Interviewer: How does a binder grip a helical surface where small alanines lie among long, charged side chains? That is the problem at this site on a DUF1488 family protein from Ancylobacter.

The target sequence: MSDHHAGRGPDDMLQRRAVRFGVRGPQDIIDCFVSWDALDQLEGGGPAVNTSDRLARFERHRPAIEAAAMAKCRVTDAQPEAILLEASDVKPGTV

The starting nanobody: QVQLVESGGGLVQAGGSLRLSCAASGYTSSIDAMGWFRQAPGKEREGVAAMITDVPITLYADSVKGRFTISRDKGKNTVYLQMDSLKPEDTATYYCAAFWVGLSYDENIQWGQGTQVTVSS

A model of the two together, with the target as the first chain:
Amino acid sequence: MSDHHAGRGPDDMLQRRAVRFGVRGPQDIIDCFVSWDALDQLEGGGPAVNTSDRLARFERHRPAIEAAAMAKCRVTDAQPEAILLEASDVKPGTV
Amino acid sequence: QVQLVESGGGLVQAGGSLRLSCAASGYTSSIDAMGWFRQAPGKEREGVAAMITDVPITLYADSVKGRFTISRDKGKNTVYLQMDSLKPEDTATYYCAAFWVGLSYDENIQWGQGTQVTVSS
């Protein structure tokens, strides 16, 4: 069974400063957004320079981003209207 | 096909601390995340914390942010939950969970058997 999530995104959402994608919730596909800042922290090495760069970063980290969204759905909300992955969800680098 | 074994539960007074451990064994190389849930008597099971494999993403329920810390052993599928500043409302059975991306919602999680945490006032 392949990872068929109805083909939602990824879309770079400039006004939200986030990339939209989808994951399976308990009843339907849930809209998810990973912020540009969160993507930059996952990638390391500075901010993405344009949409093409951001979408490439999303694809490099896609399994982890999808796992994080799924886990957030399970941990923080039973059935949220949208799942937000923000920079605060990324563990600080050096502590 | 994994086995999840929790440990570290017990009785503690309010304001105290406990550290829970969960060791995953068996077919562990494909686990995408591990985390903790809890269930108090008469209430629904609720999420507590989760940690994503191989990336530094951690997630917490609002009720435990700032008090609980999830972590893992380097190179192993063992996760910990450090619980500080415990309150009576944290009393629950705590379950370890493992997550797999790409499966249906009902198939993407596996549970341990649970460990009891009791916080006396």
């Amino acid at each position: 069974m392949s990872d068929h999530h109805a083909g939602r995104g990824p879309d770079d959402m400039l006004q939200r400063r986030a990339v939209r994608f989808g994951v399976r919730g308990p009843q339907d596909i849930i809209d998810c957004f990973v912020s540009w800042d969160a993507l930059d922290q996952l990638e390391g090495g500075g901010p993405a320079v344009n949409t093409s760069d951001r979408l490439a970063r999303f694809e490099r980290h896609r399994p982890a981003i999808e796992a994080a969204a799924m886990a957030k759905c399970r941990v923080t909300d039973a059935q949220p209207e949208a799942i937000l992955l923000e920079a605060s969800d990324v563990k600080p680098g050096t502590v | 096909q994994v086995q999840l074994v929790e440990s570290g539960g017990g009785l503690v007074q309010a304001g105290g601390s406990l550290r829970l451990s969960c060791a995953a064994s068996g077919y562990t190389s494909s686990i995408d995340a591990m985390g903790w849930f809890r269930q108090a008597p008469g209430k629904e099971r609720e999420g507590v914390a989760a940690m994503i494999t191989d990336v530094p993403i951690t997630l917490y329920a609002d009720s435990v942010k700032g008090r609980f810390t999830i972590s893992r052993d380097k190179g192993k599928n063992t996760v910990y939950l450090q619980m500080d500043s415990l309150k009576p409302e944290d009393t629950a059975t705590y379950y370890c969970a493992a997550f797999w991306v790409g499966l249906s919602y009902d198939e993407n999680i596996q549970w341990g058997q649970g460990t009891q945490v009791t916080v006396s006032s």

Designer: Every structure and binding effect here is computed, with nothing measured. Numbering runs sequentially along each chain, without an antibody scheme. The binder's CDR2 loop lays I52, I57 and L59 across target A64, A67, A68 and A71, and forms backbone hydrogen bonds with target D89 and K91. Its CDR3 loop gathers around target R74. Each candidate is compared with the template, the best design so far.

Interviewer: What does N108V do in CDR3?

Designer: Predicted affinity holds steady, so the template stays. The asparagine touches target M70 and hydrogen-bonds to R74, whereas valine makes no lasting contact. That bond appears dispensable here.

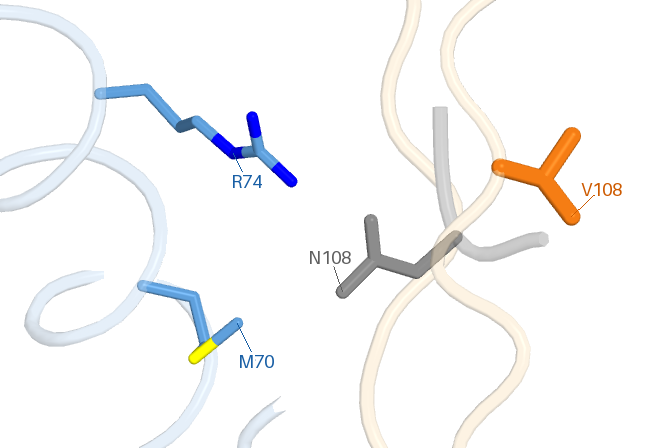
N108V beside target M70 and R74, with the old side chain gray, the new one orange and target residues blue. These views use one predicted model apiece and draw its polar contacts as dashes; the description keeps to bonds found in a majority of the models.

Interviewer: And A50L, L59K and Y105V together?

Designer: Predicted affinity falls sharply, and no reliable pose emerges. In the template, binder L59 covers target A68, A71 and K72, while binder Y105 lies against target G25, P26 and R74. A lysine near K72 may be repelled, and valine lacks the ring's reach, but neither can be singled out.

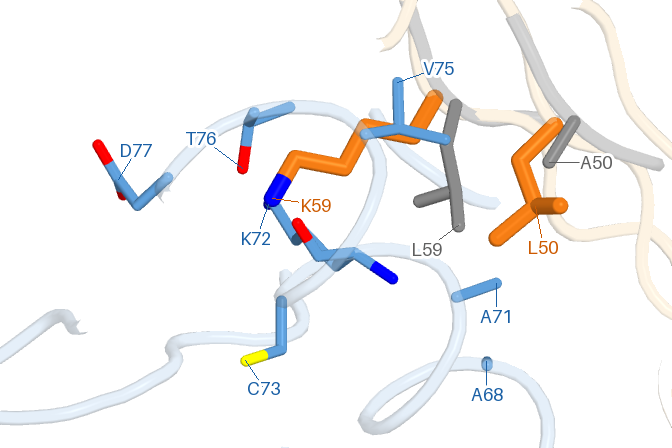
L59K and A50L, overlaid on the template's pose near target A71, K72 and V75.

Interviewer: How about I57R, G102S, Y105Q and D106Y?

Designer: There is a large fall in predicted affinity, with no dependable placement. Binder positions 102 and 106 have no steady contacts to lose. Suspicion rests more on removing the ring at 105 and putting a charge at 57, where isoleucine nestles against target L42, A68 and V90.

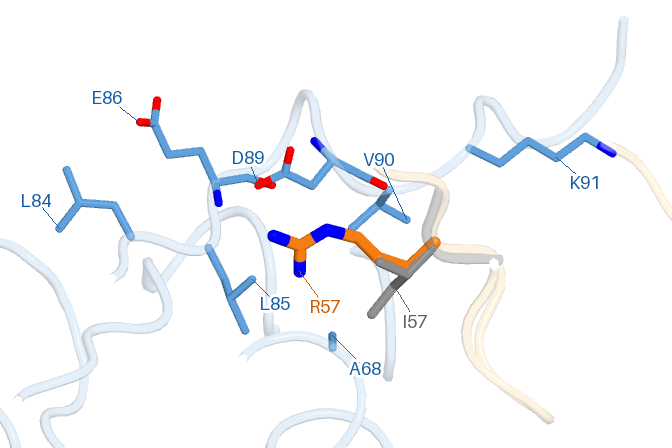
I57R, overlaid on the template's pose near target A68, D89 and V90.

Interviewer: What comes of I52L, L59V and Y105D?

Designer: Predicted affinity falls. Binder L52 keeps the same alanine contacts, but V59 trades target A68 and D89 for V75. Aspartate at 105 loses the tyrosine's contacts and only grazes target R24. Binder framework residue E46 also approaches the like-charged target D77, which may add to the cost.

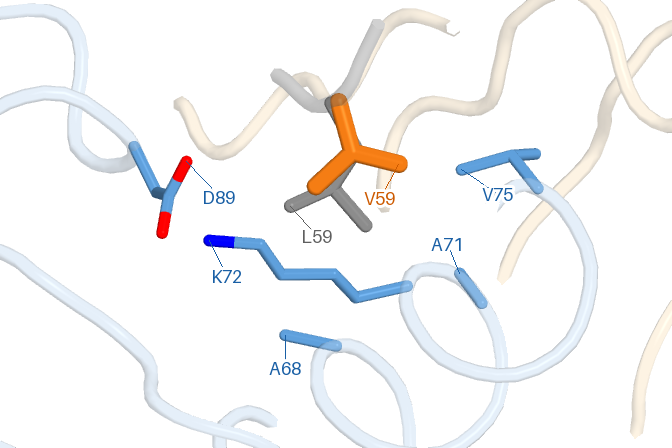
L59V among target A68, A71, K72, V75 and D89.

Interviewer: Suppose CDR2 takes A50I, I52F, I57K and L59K?

Designer: Predicted affinity falls steeply, leaving the binding arrangement uncertain. All three binder side chains spanning the target's alanines change at once. Lysines are costly to bury, and the extra bulk at 50 and 52 may crowd the helix.

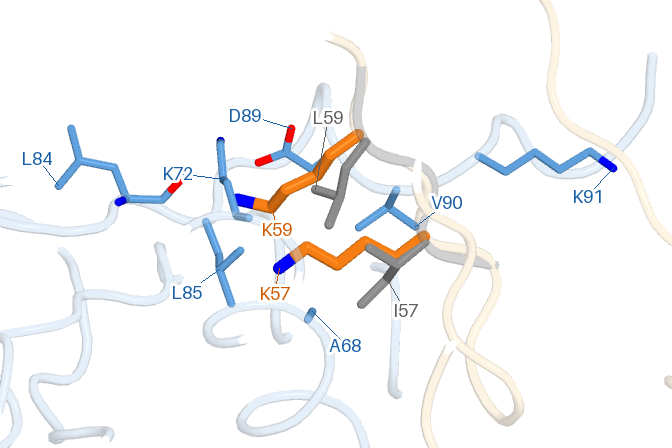
I57K and L59K, overlaid on the template's pose near target A68, K72 and D89.

Interviewer: What about D32Y in CDR1?

Designer: It leaves predicted affinity about level and is not kept. Aspartate only brushes target A67, while tyrosine rests on A67 and M70. However, binder I52, L59 and V101 each lose an alanine contact, so gains and losses may cancel.

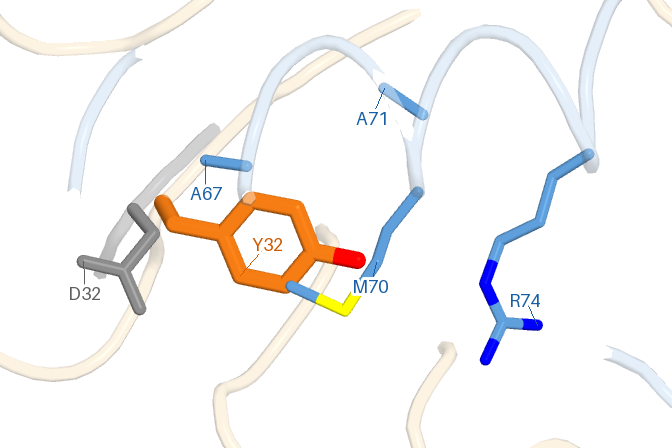
D32Y near target A67 and M70.

Interviewer: How does a candidate with A50F, L59Y, Y105E and N108F fare?

Designer: Its predicted affinity falls a long way, without a trustworthy pose. Binder A50 sits just off target A71 and V75, and L59 already touches the helix, so two rings may not fit. Glutamate at 105 could attract target R74, but sacrifices the tyrosine's broad face.

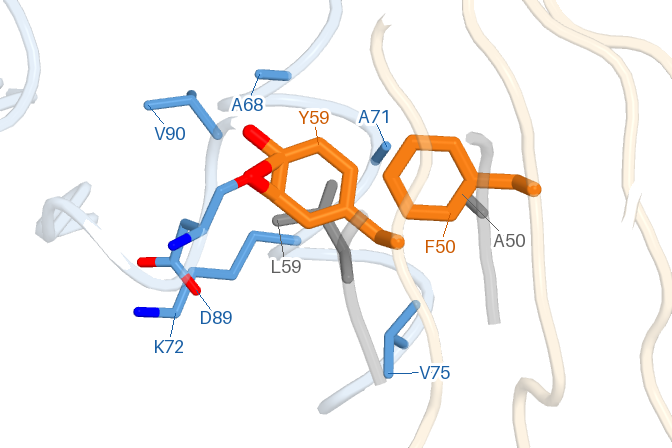
L59Y and A50F near target A71, K72 and V75.

Interviewer: And T58I, F99L and G102Y?

Designer: Predicted affinity rises sharply, and this becomes the template. Binder I58 keeps the backbone bond to target D89 and adds packing against K91 and T94. In CDR3, position 99 shifts from target R74 to M70 and A71, a nonpolar patch suited to leucine. Where glycine had no steady contact, binder Y102 reaches target H4 and H5 and hydrogen-bonds to E66. Any of the three could contribute.

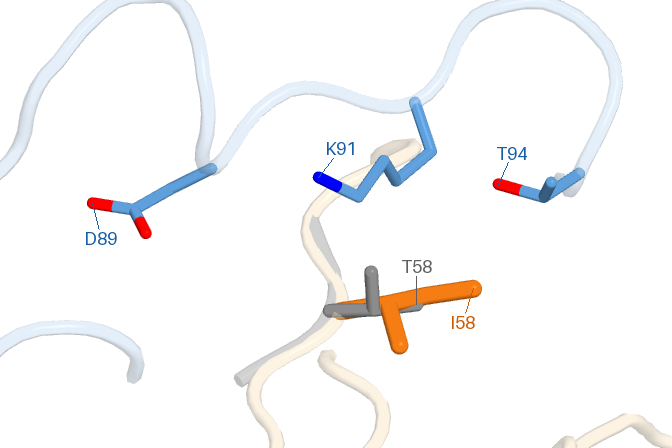
T58I beside target D89, K91 and T94.

Interviewer: From there, what do I57N, L99D and Y105R do?

Designer: They bring a steep fall in predicted affinity, and the pose is unresolved. Polar groups replace the binder's hydrocarbon against target L42 and A68, and against M70 and A71. Arginine at 105 would also put positive charge beside target R74.

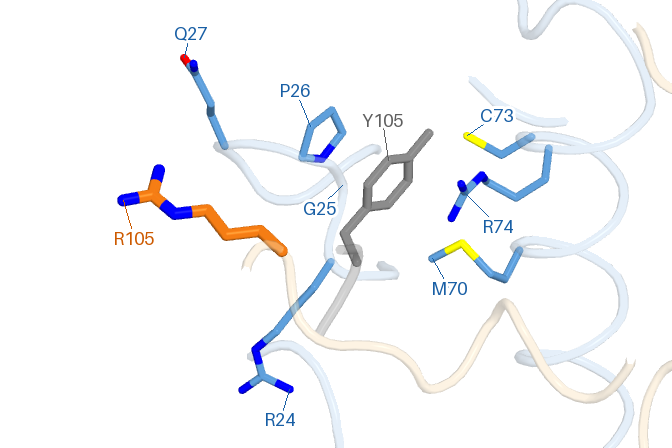
Y105R, overlaid on the template's pose near target P26, M70 and R74.

Interviewer: What happens with V55T, P56T and Y102E?

Designer: Predicted affinity falls. In CDR2, T55 still meets target A64, and T56 keeps the backbone bond to target K91 but loses proline's contact with V95. Binder E102 gives up the tyrosine's contacts, perhaps repelled by target E66, and binder I58 slips off target T94.

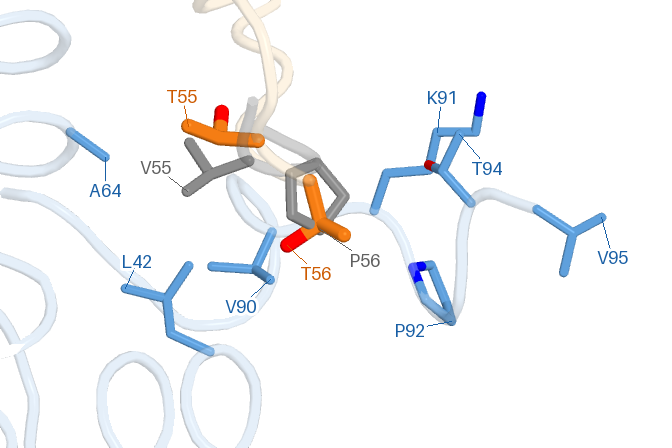
P56T and V55T near target A64, K91 and V95.

Interviewer: And with A50E, M51S, L99G and V101I?

Designer: Predicted affinity falls heavily, with no convincing pose. Glycine removes the binder side chain covering target M70 and A71, while glutamate brings charge toward the nonpolar target V75. Both are plausible causes, though the other two mutations cannot be cleared.

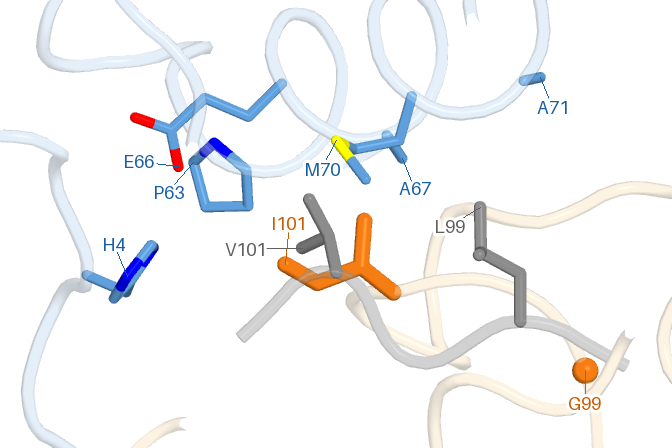
V101I and L99G near target E66, A67, M70 and A71.

Interviewer: What does V55I do alone?

Designer: Predicted affinity rises, and the mutation joins the template. Valine touches only target A64, while isoleucine also reaches L42 and I65. Binder P56 gains contact with target L42, and binder I57 with target V90. One extra carbon seems to fill spare hydrophobic space.

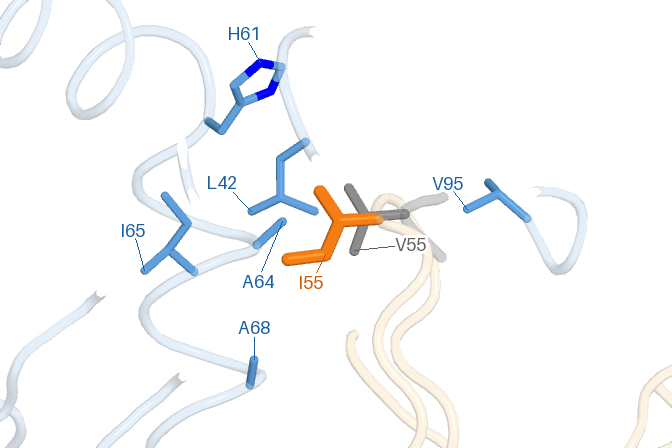
V55I among target L42, A64 and I65.

Interviewer: How about W100Y, V101T, E107D and I109L in CDR3?

Designer: This candidate's predicted affinity rises, so all four are carried forward. The contacts do not explain why. Binder positions 100 and 107 have no stable target contact before or after, 109 stays against target R74, and 101 keeps target A67 while losing E66.

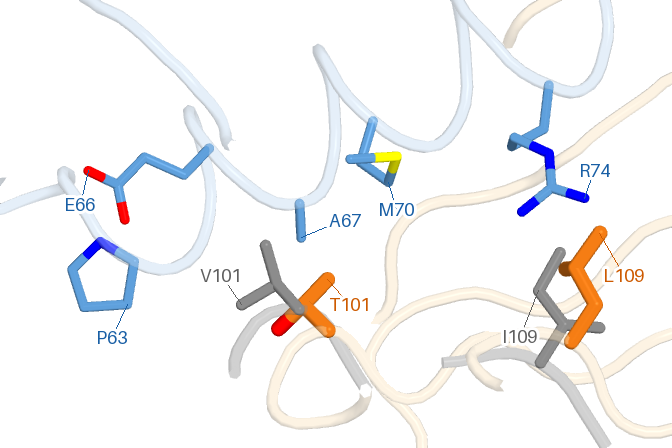
V101T and I109L near target E66, A67 and R74.

Interviewer: And I52F by itself?

Designer: Predicted affinity falls sharply, and the binder can no longer be placed reliably. Isoleucine fits against target A67 and A68. Alanines leave the helix backbone close to the surface, so a rigid ring probably has no room, hydrophobic though it is.

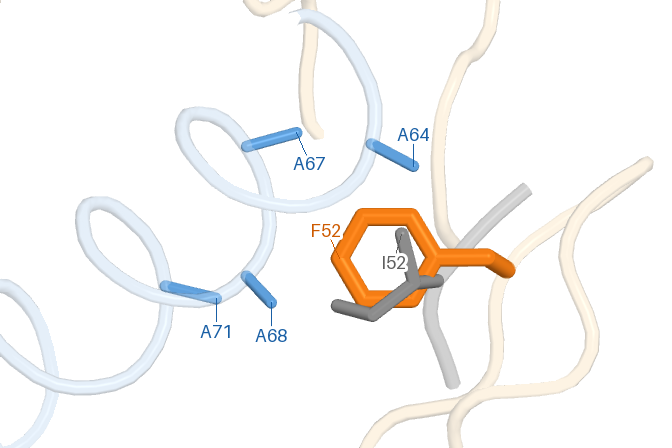
I52F facing target A64, A67, A68 and A71.

Interviewer: What follows from D54A, Y105M and L109W?

Designer: A large fall in predicted affinity. Position 54 skims target A64 either way. Binder M105 touches target R24 and G25 but loses P26, M70 and R74, including the backbone bond. Binder W109 reaches target A71 as binder L99 loses it, which suggests crowding, and binder N108 loses its bond to target R74.

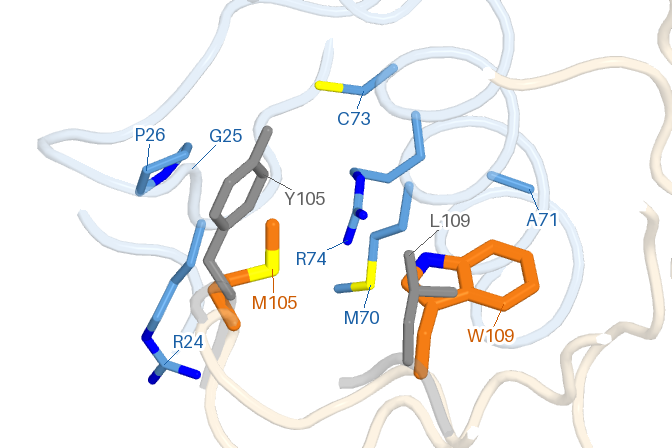
Y105M and L109W near target G25, A71 and R74.

Interviewer: What about L59V, Y105D, N108E and L109P?

Designer: Predicted affinity falls far below the template's, with no credible pose. Binder Y105, N108 and L109 all engage target R74, and nearby acids apparently cannot make up for what this combination removes. Proline may also distort the loop, while valine shortens the side chain facing target A71 and K72.

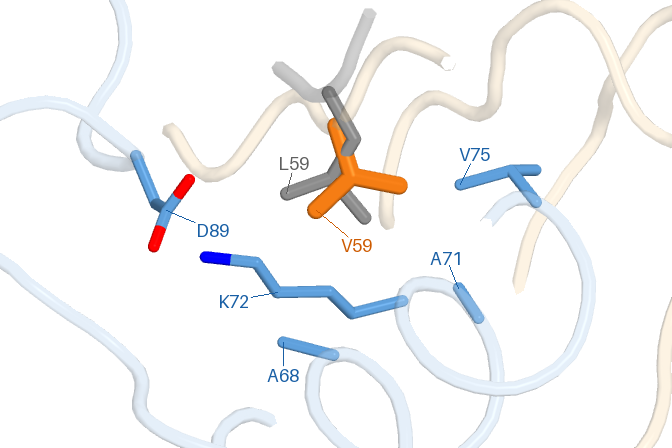
L59V near target A71, K72 and D89.

Interviewer: And Y105F alone?

Designer: Predicted affinity is essentially unchanged, and the template keeps tyrosine. Phenylalanine preserves the packing against target G25, P26, M70 and R74, retains the backbone bond and adds target C73. The ring therefore seems to matter more than the hydroxyl.

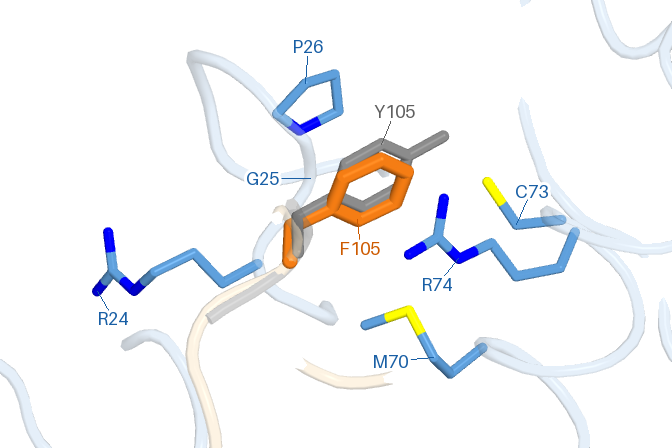
Y105F among target G25, P26, M70, C73 and R74.

Interviewer: How do A50R, I52T, I57A and I58T fare?

Designer: Predicted affinity falls greatly, and no pose is well supported. Three binder isoleucines shrink, probably weakening the cover over target L42, A67, A68 and T94. Arginine also brings bulk and charge near target V75.

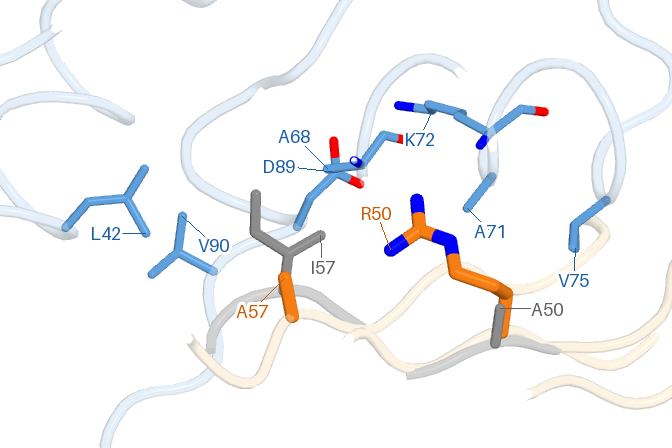
I57A and A50R, overlaid on the template's pose near target L42, A68 and V75.

Interviewer: Which design comes out best overall?

Designer: The one carrying V55I, T58I, F99L, W100Y, V101T, G102Y, E107D and I109L. Its predicted affinity is far above the starting design's, and its interface is modelled with confidence.

Its sequence: QVQLVESGGGLVQAGGSLRLSCAASGYTSSIDAMGWFRQAPGKEREGVAAMITDIPIILYADSVKGRFTISRDKGKNTVYLQMDSLKPEDTATYYCAALYTYLSYDDNLQWGQGTQVTVSS

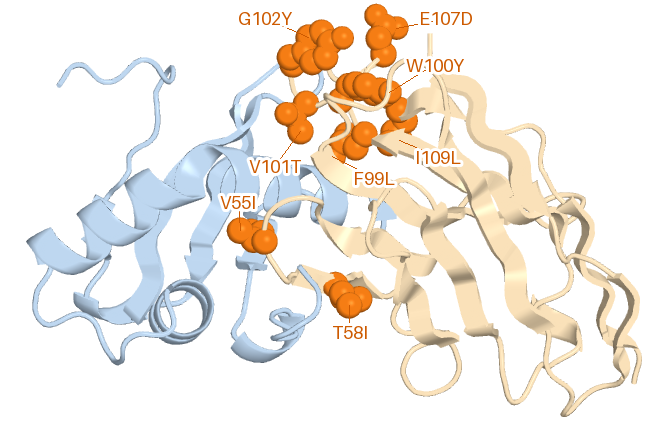
The final complex, with the target pale blue, the binder pale orange and side chains that differ from the start as orange spheres.

Interviewer: So what does this target want from a binder?

Designer: The predictions favor closely fitted aliphatic side chains in CDR2. Binder I52, I55, I57 and L59 cover the target's alanine-rich helix and L42, while binder P56 and I58 make backbone bonds to target K91 and D89. Among the gains, only V55I is isolated as a single mutation.

In CDR3, they favor leucine at 99 against target M70 and A71, tyrosine or phenylalanine at 105 between target P26 and R74, and an aliphatic residue at 109 beside R74. Binder Y102 is less certain, since its contacts do not persist in the final interface.

They argue against phenylalanine at binder position 52. With less certainty, because the mutations come in groups, they also disfavor bulk at 50, charge at 50, 57, 59 or 99, and losing the ring at 105, even for an acid that would complement the target's arginine.